# Side-chain changes in a minibinder against an Aurantimonadaceae adenylate cyclase

Target, adenylate cyclase from Aurantimonadaceae (possibly a single domain): MAQEIERKFHVTSDDWRALADAGTRIRQFYLASREGLTVRVRRREGRPAVLTLKTGSGLSRGEFEYDIPDADADALEAAHLGTVIEKRRHLVPLGSLTIEVDVFAGPFAPLVTAEIELPAADHAVTLPSWIGREVTDDPRYGNGAMALAGAPPPA

Starting binder, 94 residues: MKRKKLKLTKEEAKRDAIIIKVLHRAYKRQYKKVKKENPDSEEIFLKLVGFFETLLNMYEDLPEELAEELKENRKEMKKIFKESKKMYEKLKKR

Backbone model:
């Protein structure tokens, strides 16, 4: 897959559930989220924990992503910045595409978002009736921003 | 030359010290794996250079007390950084 484009939306009803898989629990937290440095860990049920490190300077500018042992993820989680994000991600088919529906738990409930990864920015897609307002360009719906705020963006 | 030192809050500094310890341990293992399994990958060695450079920069921003507690971590991280950089430069020339 070449360049991937992602669109993000609110979800307006539970109609998607009839088409969805059972979903996968995700626990995600940040250790640093400041200019020039992001450190994030994502834990998916049944999968190794994944550490992401984003840097913004020098020869080493980039994004680095690695599996880490659960014990290291535990130690990092004990030091989390902001609020740990808990959500269940369901996959919903849409033709050749897949919609990722995230059902947030805890302080982010009852937020439900839908994300669609597209092969190109102008790819035509007919959105299901349960897709609501598009929030793709609203940085407040980024997981990092929500974790630091401790709450979903105001409706 | 000398990068600008970040001004950290007490909470950020404590958290960064934990991050450095955990990531150093995790990525020593990754470094050993890369040397054994992917010794010819320019891309992977460049990623290790970036990763360890980031940890060293974080170390340089720590207040003296926390930095002292992590001085052995710094020695090992600097070793891996230099070795990774040497390997990256060698492979880049091929």
């Amino acid at each position: 897959m070449a360049q991937e484009i992602e669109r993000k939306f609110h979800v307006t009803s539970d109609d998607w559930r009839a088409l969805a898989d059972a979903g996968t629990r995700i626990r995600q937290f940040y250790l640093a989220s400041r200019e020039g440095l992001t450190v994030r860990v994502r834990r998916r049920e049944g999968r190794p924990a994944v550490l992401t490190l984003k840097t913004g300077s020098g020869l080493s500018r980039g994004e680095f992503e690695y599996d880490i042992p659960d014990a290291d993820a535990d130690a990092l989680e004990a030091a989390h910045l902001g609020t740990v994000i808990e959500k269940r991600r369901h996959l919903v088919p849409l033709g050749s595409l897949t919609i990722e529906v995230d059902v947030f738990a805890g302080p982010f409930a009852p937020l439900v978002t839908a994300e669609i990864e597209l092969p190109a920015a102008d790819h035509a897609v007919t959105l299901p009736s349960w897709i609501g307002r598009e929030v793709t360009d609203d940085p407040r719906y980024g997981n990092g921003a929500m974790a630091l705020a401790g709450a979903p963006p105001p409706a | 030359m000398k990068r600008k030192k970040l001004k950290l809050t007490k909470e950020e500094a404590k958290r960064d010290a934990i991050i450095i310890k955990v990531l150093h341990r995790a990525y020593k293992r990754q470094y050993k794996k890369v040397k054994k399994e992917n010794p010819d990958s320019e891309e992977i060695f460049l990623k290790l250079v970036g990763f360890f450079e980031t940890l060293l920069n974080m170390y340089e921003d720590l207040p003296e007390e926390l930095a002292e507690e992590l001085k052995e971590n710094r020695k090992e991280m600097k070793k891996i950084f230099k070795e990774s950089k040497k390997m990256y430069e060698k492979l880049k020339k091929r």

The site is a largely hydrophobic surface of strands and a helix. In the binder's first helix, Arg15, Ile18, Ile19, Val22 and Leu23 cover a patch that includes target Leu31, Leu51, Leu76, Ala79 and Leu81, while Asp16 and Arg25 form salt bridges with target Arg34 and Asp72, respectively. The second helix lies against target Leu37, Leu53, Thr55 and Phe64.

All structures and binding outcomes here are computational predictions, not measurements. Changes always refer to the binder, and target residues are marked as such.

## 1. Arg15Phe + Ile18Trp

With Arg15Phe + Ile18Trp, the predicted interaction is severely undermined. In the starting design, Arg15 donates a hydrogen bond to the backbone of target Ala79, which Ile18 also touches. The variant cannot be placed reliably on the target. Losing that bond or crowding the patch with aromatic rings could be responsible.

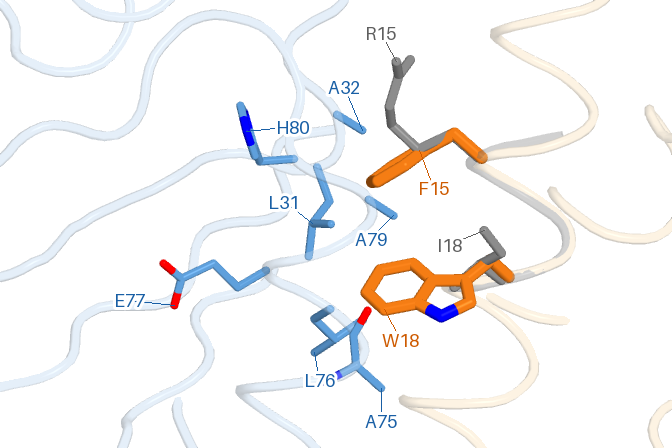
Arg15Phe + Ile18Trp laid onto the earlier pose near target Leu31, Leu76 and Ala79, with old side chains gray, new ones orange and target residues blue. Each close-up shows one of several predicted models, with close polar atoms joined by dashes; the text goes by what most predictions agree on, which may be fewer bonds.

## 2. Phe51Ile

Phe51Ile yields a binder predicted to be about equivalent to the starting design. Isoleucine keeps this second-helix position against target Leu53 and also reaches target Tyr66, suggesting that an aliphatic side chain can stand in for the ring. The change is not carried forward.

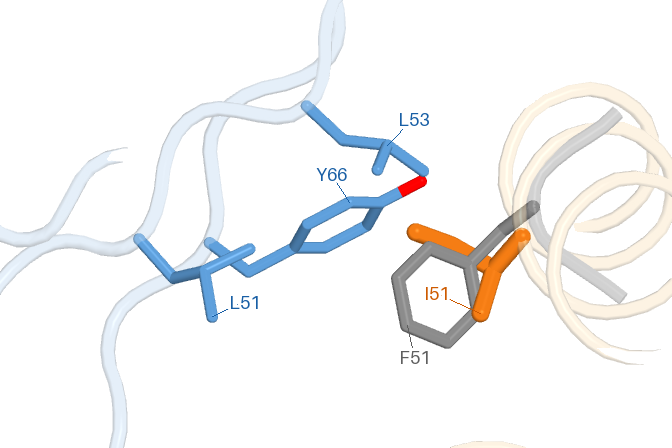
Phe51Ile beside target Leu51, Leu53 and Tyr66.

## 3. Asp16Gln

Asp16Gln seems to diminish predicted affinity. The neutral amide gives up the salt bridge to target Arg34 and finds no stable partner. Packing along the second helix also rearranges, but the missing charge pair is the simplest explanation.

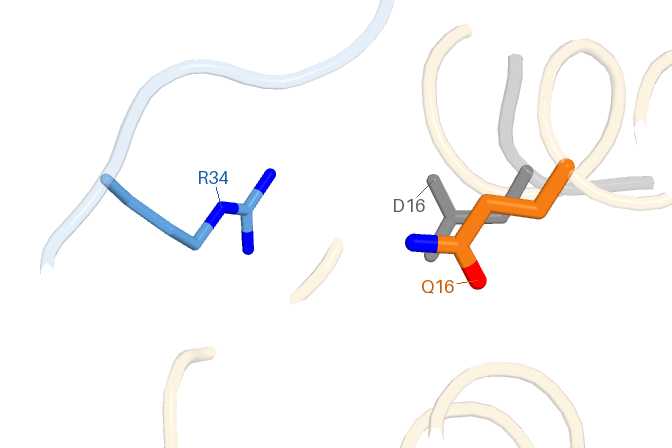
Asp16Gln beside target Arg34.

## 4. Leu8Phe + Leu46Glu

The computed affinity of the Leu8Phe + Leu46Glu variant decreases sharply. Leu8, in a loop, only grazes target Arg34, and Leu46, in the second helix, has no lasting target contact. Neither replacement engages the target, yet the binder shifts: Ile44 and Leu48 meet target Tyr66, while Thr54 and Met58 leave target Thr55 and Leu37. Which change causes the shift is unresolved.

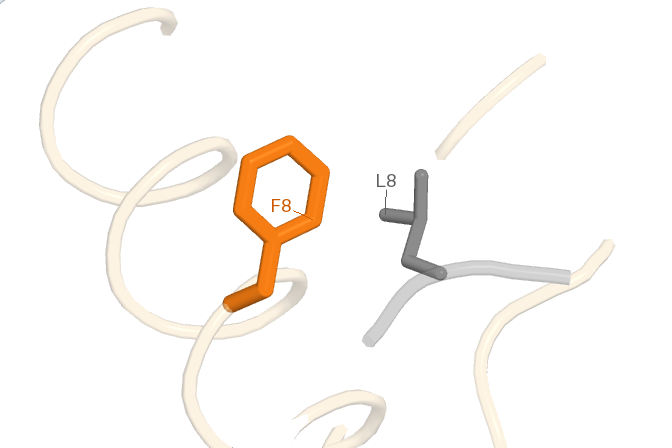
Leu8Phe, with the old binder laid onto the new pose and no target residue near enough to draw.

## 5. Arg15Tyr

Due to Arg15Tyr, the modelled interaction is greatly weakened. Tyrosine still rests against target Ala79 and Leu81, but it loses the backbone hydrogen bond and the contact with target Leu31. Arginine's flexible stem and hydrogen-bonding tip appear to suit this spot better than a rigid ring.

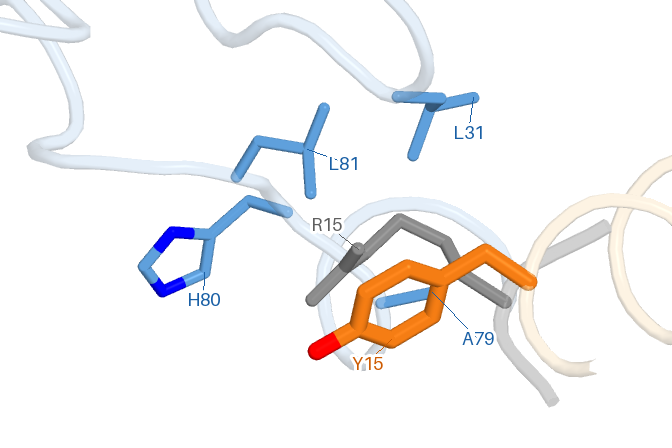
Arg15Tyr among target Leu31, Ala79, His80 and Leu81.

## 6. Leu46Arg

Leu46Arg, applied to the starting design, is predicted to yield a looser binder. Neither side chain holds a contact with the target, although Met58 loses its packing against target Leu37. Both charged replacements at position 46 accompany this loss, so an indirect effect on the seating of the second helix is plausible.

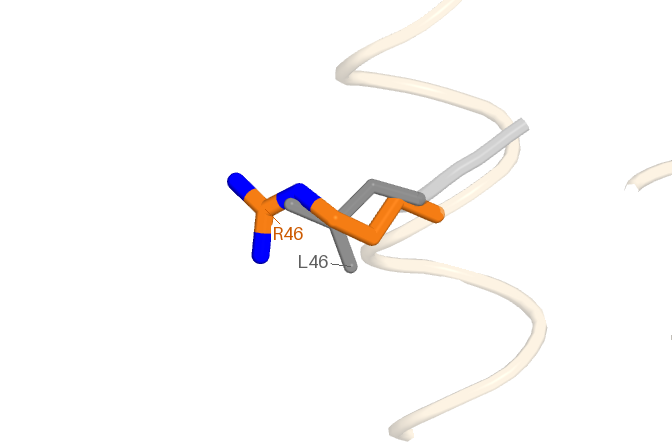
Leu46Arg, with the old binder laid onto the new pose and no target residue within drawing range.

## 7. Asp16Tyr

Asp16Tyr appears to lower computed affinity. Tyrosine merely brushes target Arg34, where aspartate forms a salt bridge, and Arg15 and Met58 lose contact with target Leu31 and Leu37, respectively. Bulk seems a poor substitute for negative charge.

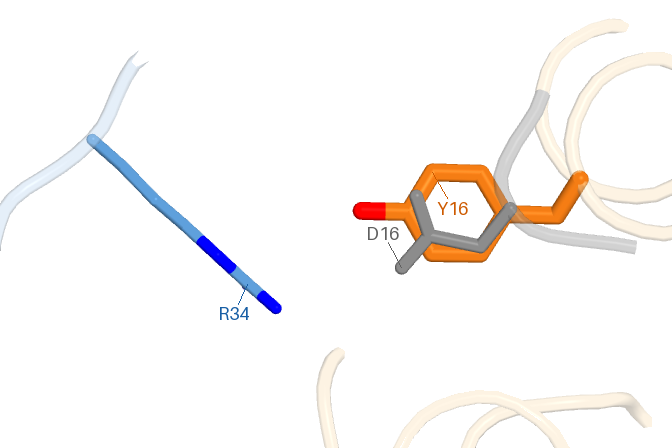
Asp16Tyr next to target Arg34.

## 8. Tyr27Gly + Ile44Asp

The Tyr27Gly + Ile44Asp variant's predicted affinity increases, making it the best design so far, and both changes are carried forward. Glycine removes the packing of first-helix Tyr27 against target Tyr66, which Phe51 now reaches. Position 44, in the second helix, has no stable target contact before or after. Removing the ring may let the binder settle more comfortably, but neither change is tested alone.

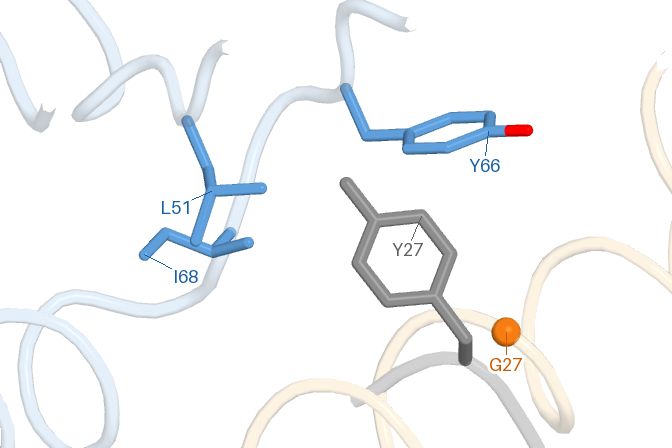
Tyr27Gly near target Leu51, Tyr66 and Ile68.

## 9. Leu23Lys

Owing to Leu23Lys, the computed interaction is far weaker than in the best design so far. Leucine rests against target Leu51, whereas the lysine variant has no dependable binding pose. The likely cost is burying a charge against a hydrophobic strand surface.

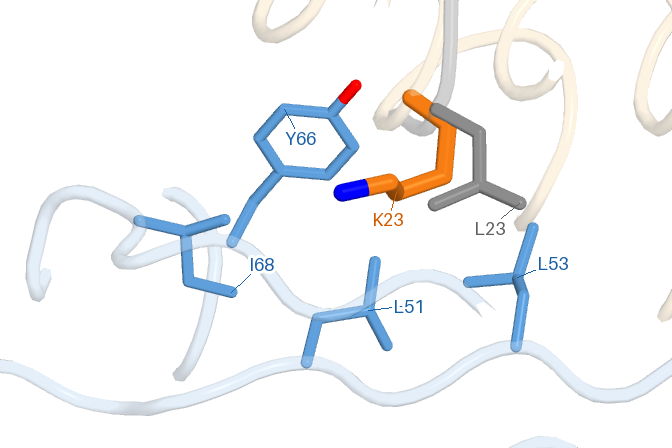
Leu23Lys near target Leu51, Leu53, Tyr66 and Ile68.

## 10. Ile18Leu + Lys78Glu

Ile18Leu + Lys78Glu yields a binder expected to roughly match the best design so far. Position 18 moves from target Ala79 to target Ala75 and Leu76, trading one nonpolar patch for another along the same helix. Position 78, in the binder's third helix, has no persistent target contact with either charge. Neither change is kept.

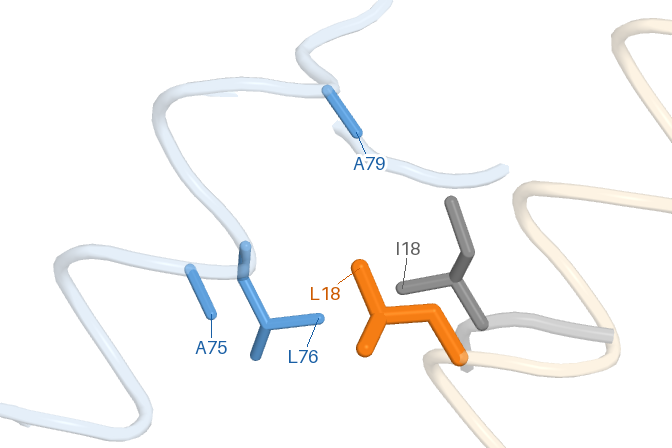
Ile18Leu beside target Ala75, Leu76 and Ala79.

## 11. Asp16Met

Asp16Met seems to reduce modelled affinity. The salt bridge gives way to glancing contacts with target Arg34 and Leu37. Glutamine, tyrosine and methionine differ in shape and polarity yet all fare worse, which points to aspartate's charge as the useful feature.

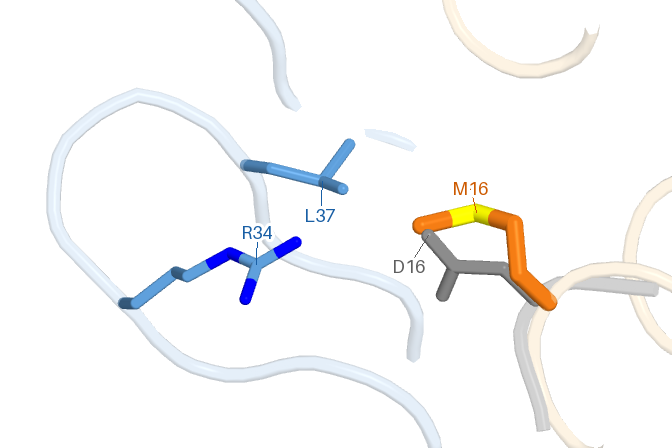
Asp16Met near target Arg34 and Leu37.

## 12. Leu8Ala + Met58Phe

The expected affinity of the Leu8Ala + Met58Phe variant decreases. Alanine loses the loop's faint contact with target Arg34, while phenylalanine lies against target Leu37 as methionine does. These small differences do not clearly explain the decline or assign it to either change.

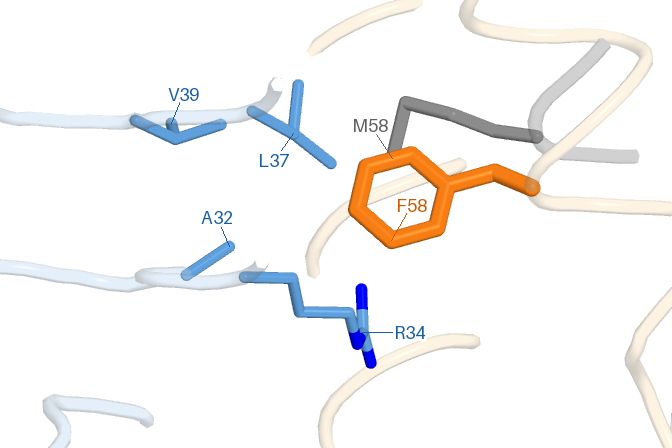
Met58Phe among target Ala32, Arg34, Leu37 and Val39.

## 13. Arg29Tyr

Due to Arg29Tyr, the predicted interaction is undermined. In the best design so far, this first-helix arginine leans on target Pro69 and forms a salt bridge with target Asp72. Tyrosine sustains neither contact, probably because it lacks arginine's charge and flexibility.

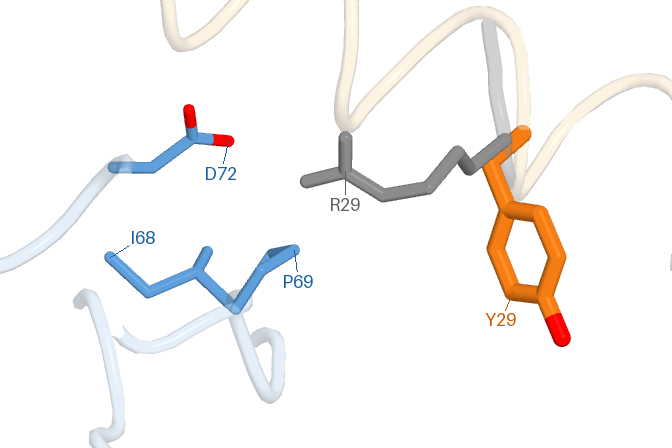
Arg29Tyr near target Ile68, Pro69 and Asp72.

## 14. Arg15Trp + Ile19Val

Arg15Trp + Ile19Val is modelled as a much looser binder. Tryptophan touches target Ala78 and Ala79 but forfeits arginine's backbone hydrogen bond and its packing against target Leu31 and Leu81. The shorter valine retains target Leu31 but no longer reaches target Val39. The result agrees with the other aromatic replacements of Arg15, although valine may contribute.

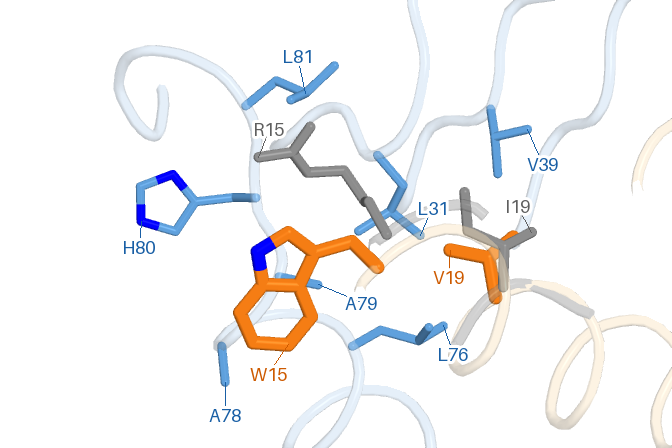
Arg15Trp + Ile19Val among target Leu31, Val39, Ala78, Ala79 and Leu81.

## 15. Leu8Phe + Ile19Leu

Leu8Phe + Ile19Leu seems to diminish predicted affinity. Leu19 keeps the contacts with target Leu31 and Val39 and adds target Leu76, while Phe8 loses the light touch on target Arg34. The contacts offer no clear explanation. Every variant that replaces Leu8 fares worse, but each also carries a second change.

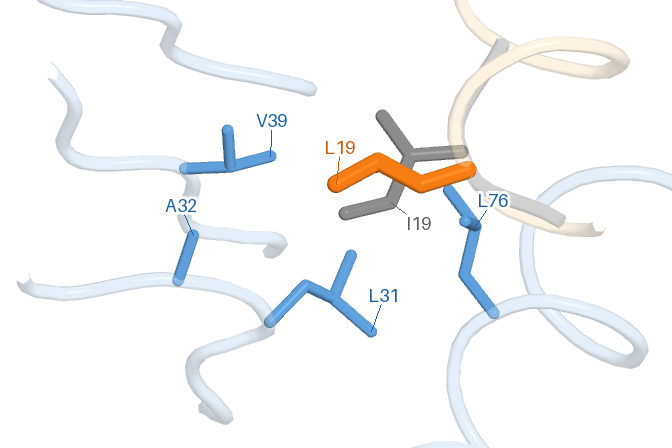
Ile19Leu beside target Leu31, Ala32, Val39 and Leu76.

## 16. Val22Lys

The Val22Lys variant's computed affinity is about maintained. Valine sits against target Asp72 and Leu76, whereas lysine lies along target Leu76 and Ala79 and hydrogen-bonds to the backbone of target Ala75. Arg15 and Lys47 also gain hydrogen bonds, but Arg25, Arg29 and Gln30 lose contacts with target Asp72, Pro69 and Tyr66, respectively. Gains and losses apparently cancel, and valine is retained.

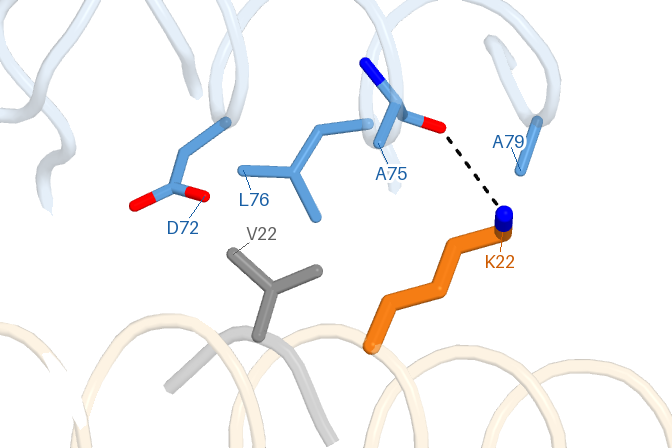
Val22Lys beside target Asp72, Ala75, Leu76 and Ala79.

## 17. Gly50Arg

With Gly50Arg, the modelled interaction is reinforced, and the change joins the best design so far. Glycine scarcely reaches target Phe64 from the second helix, whereas arginine packs against it. Ala26 also gains contact with target Tyr66, while Thr54 leaves target Leu53. Arginine's long side chain plausibly suits the aromatic surface, and replacing glycine may also steady the helix.

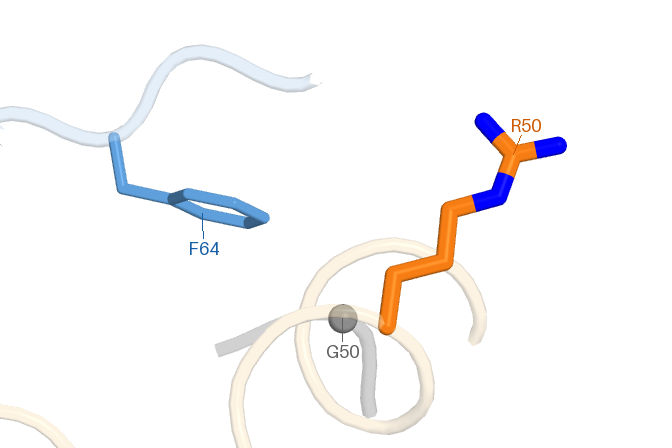
Gly50Arg next to target Phe64.

## 18. Leu23Gly

Leu23Gly is predicted to yield a tighter binder and is carried forward. Position 23 now only skims target Leu51, but Ile18 gains packing against target Ala75 and Leu76. Removing the side chain may let the first helix seat better without burying a charge, as lysine would.

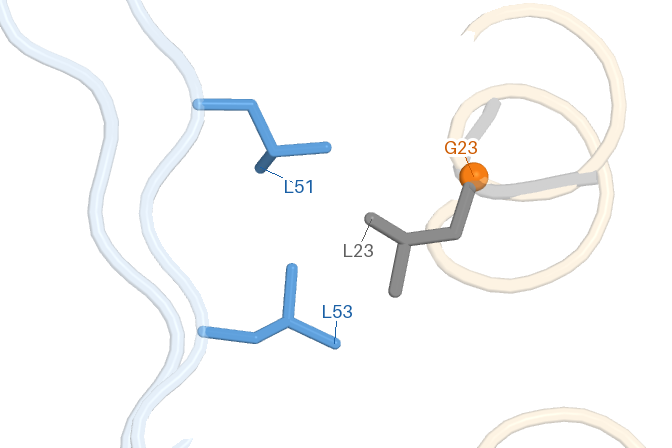
Leu23Gly near target Leu51 and Leu53.

## The best design and what the target favors

The best design overall carries Leu23Gly + Tyr27Gly + Ile44Asp + Gly50Arg. Its predicted binding is far better than the starting design's, and its interface is modelled with confidence.

Final binder: MKRKKLKLTKEEAKRDAIIIKVGHRAGKRQYKKVKKENPDSEEDFLKLVRFFETLLNMYEDLPEELAEELKENRKEMKKIFKESKKMYEKLKKR

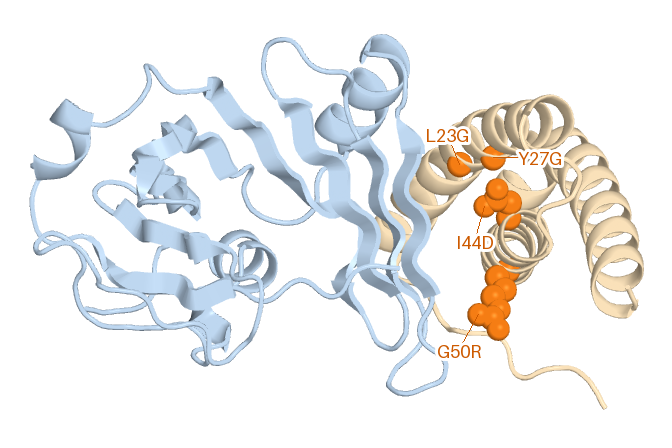
The final complex, with the target pale blue, the binder pale orange and side chains that differ from the start as orange spheres.

On the first helix, the predictions favor arginine at position 15, which in the final design packs against target Leu31, Ala79 and Leu81 and hydrogen-bonds to the backbone of target Leu31. They also favor aspartate at 16, opposite target Arg34, and arginine at 29, near target Pro69 and Asp72. Aliphatic residues at 18, 19 and 22 cover the nonpolar surface between these anchors, with some latitude at 18 and 22. Glycine is preferred at 23, and glycine at 27 is favored together with aspartate at 44, so more side-chain contact is not always better.

On the second helix, the predictions favor arginine at 50 against target Phe64 and accept either phenylalanine or isoleucine at 51 against target Leu53. Thr54 and Met58 complete this face, against target Thr55 and Leu37.

The predictions disfavor aromatic residues at 15, neutral residues at 16, lysine at 23, tyrosine at 29 and arginine at 46. Glutamate at 46 and replacements of Leu8, Ile19 or Met58 also call for caution, although that evidence comes only from paired changes.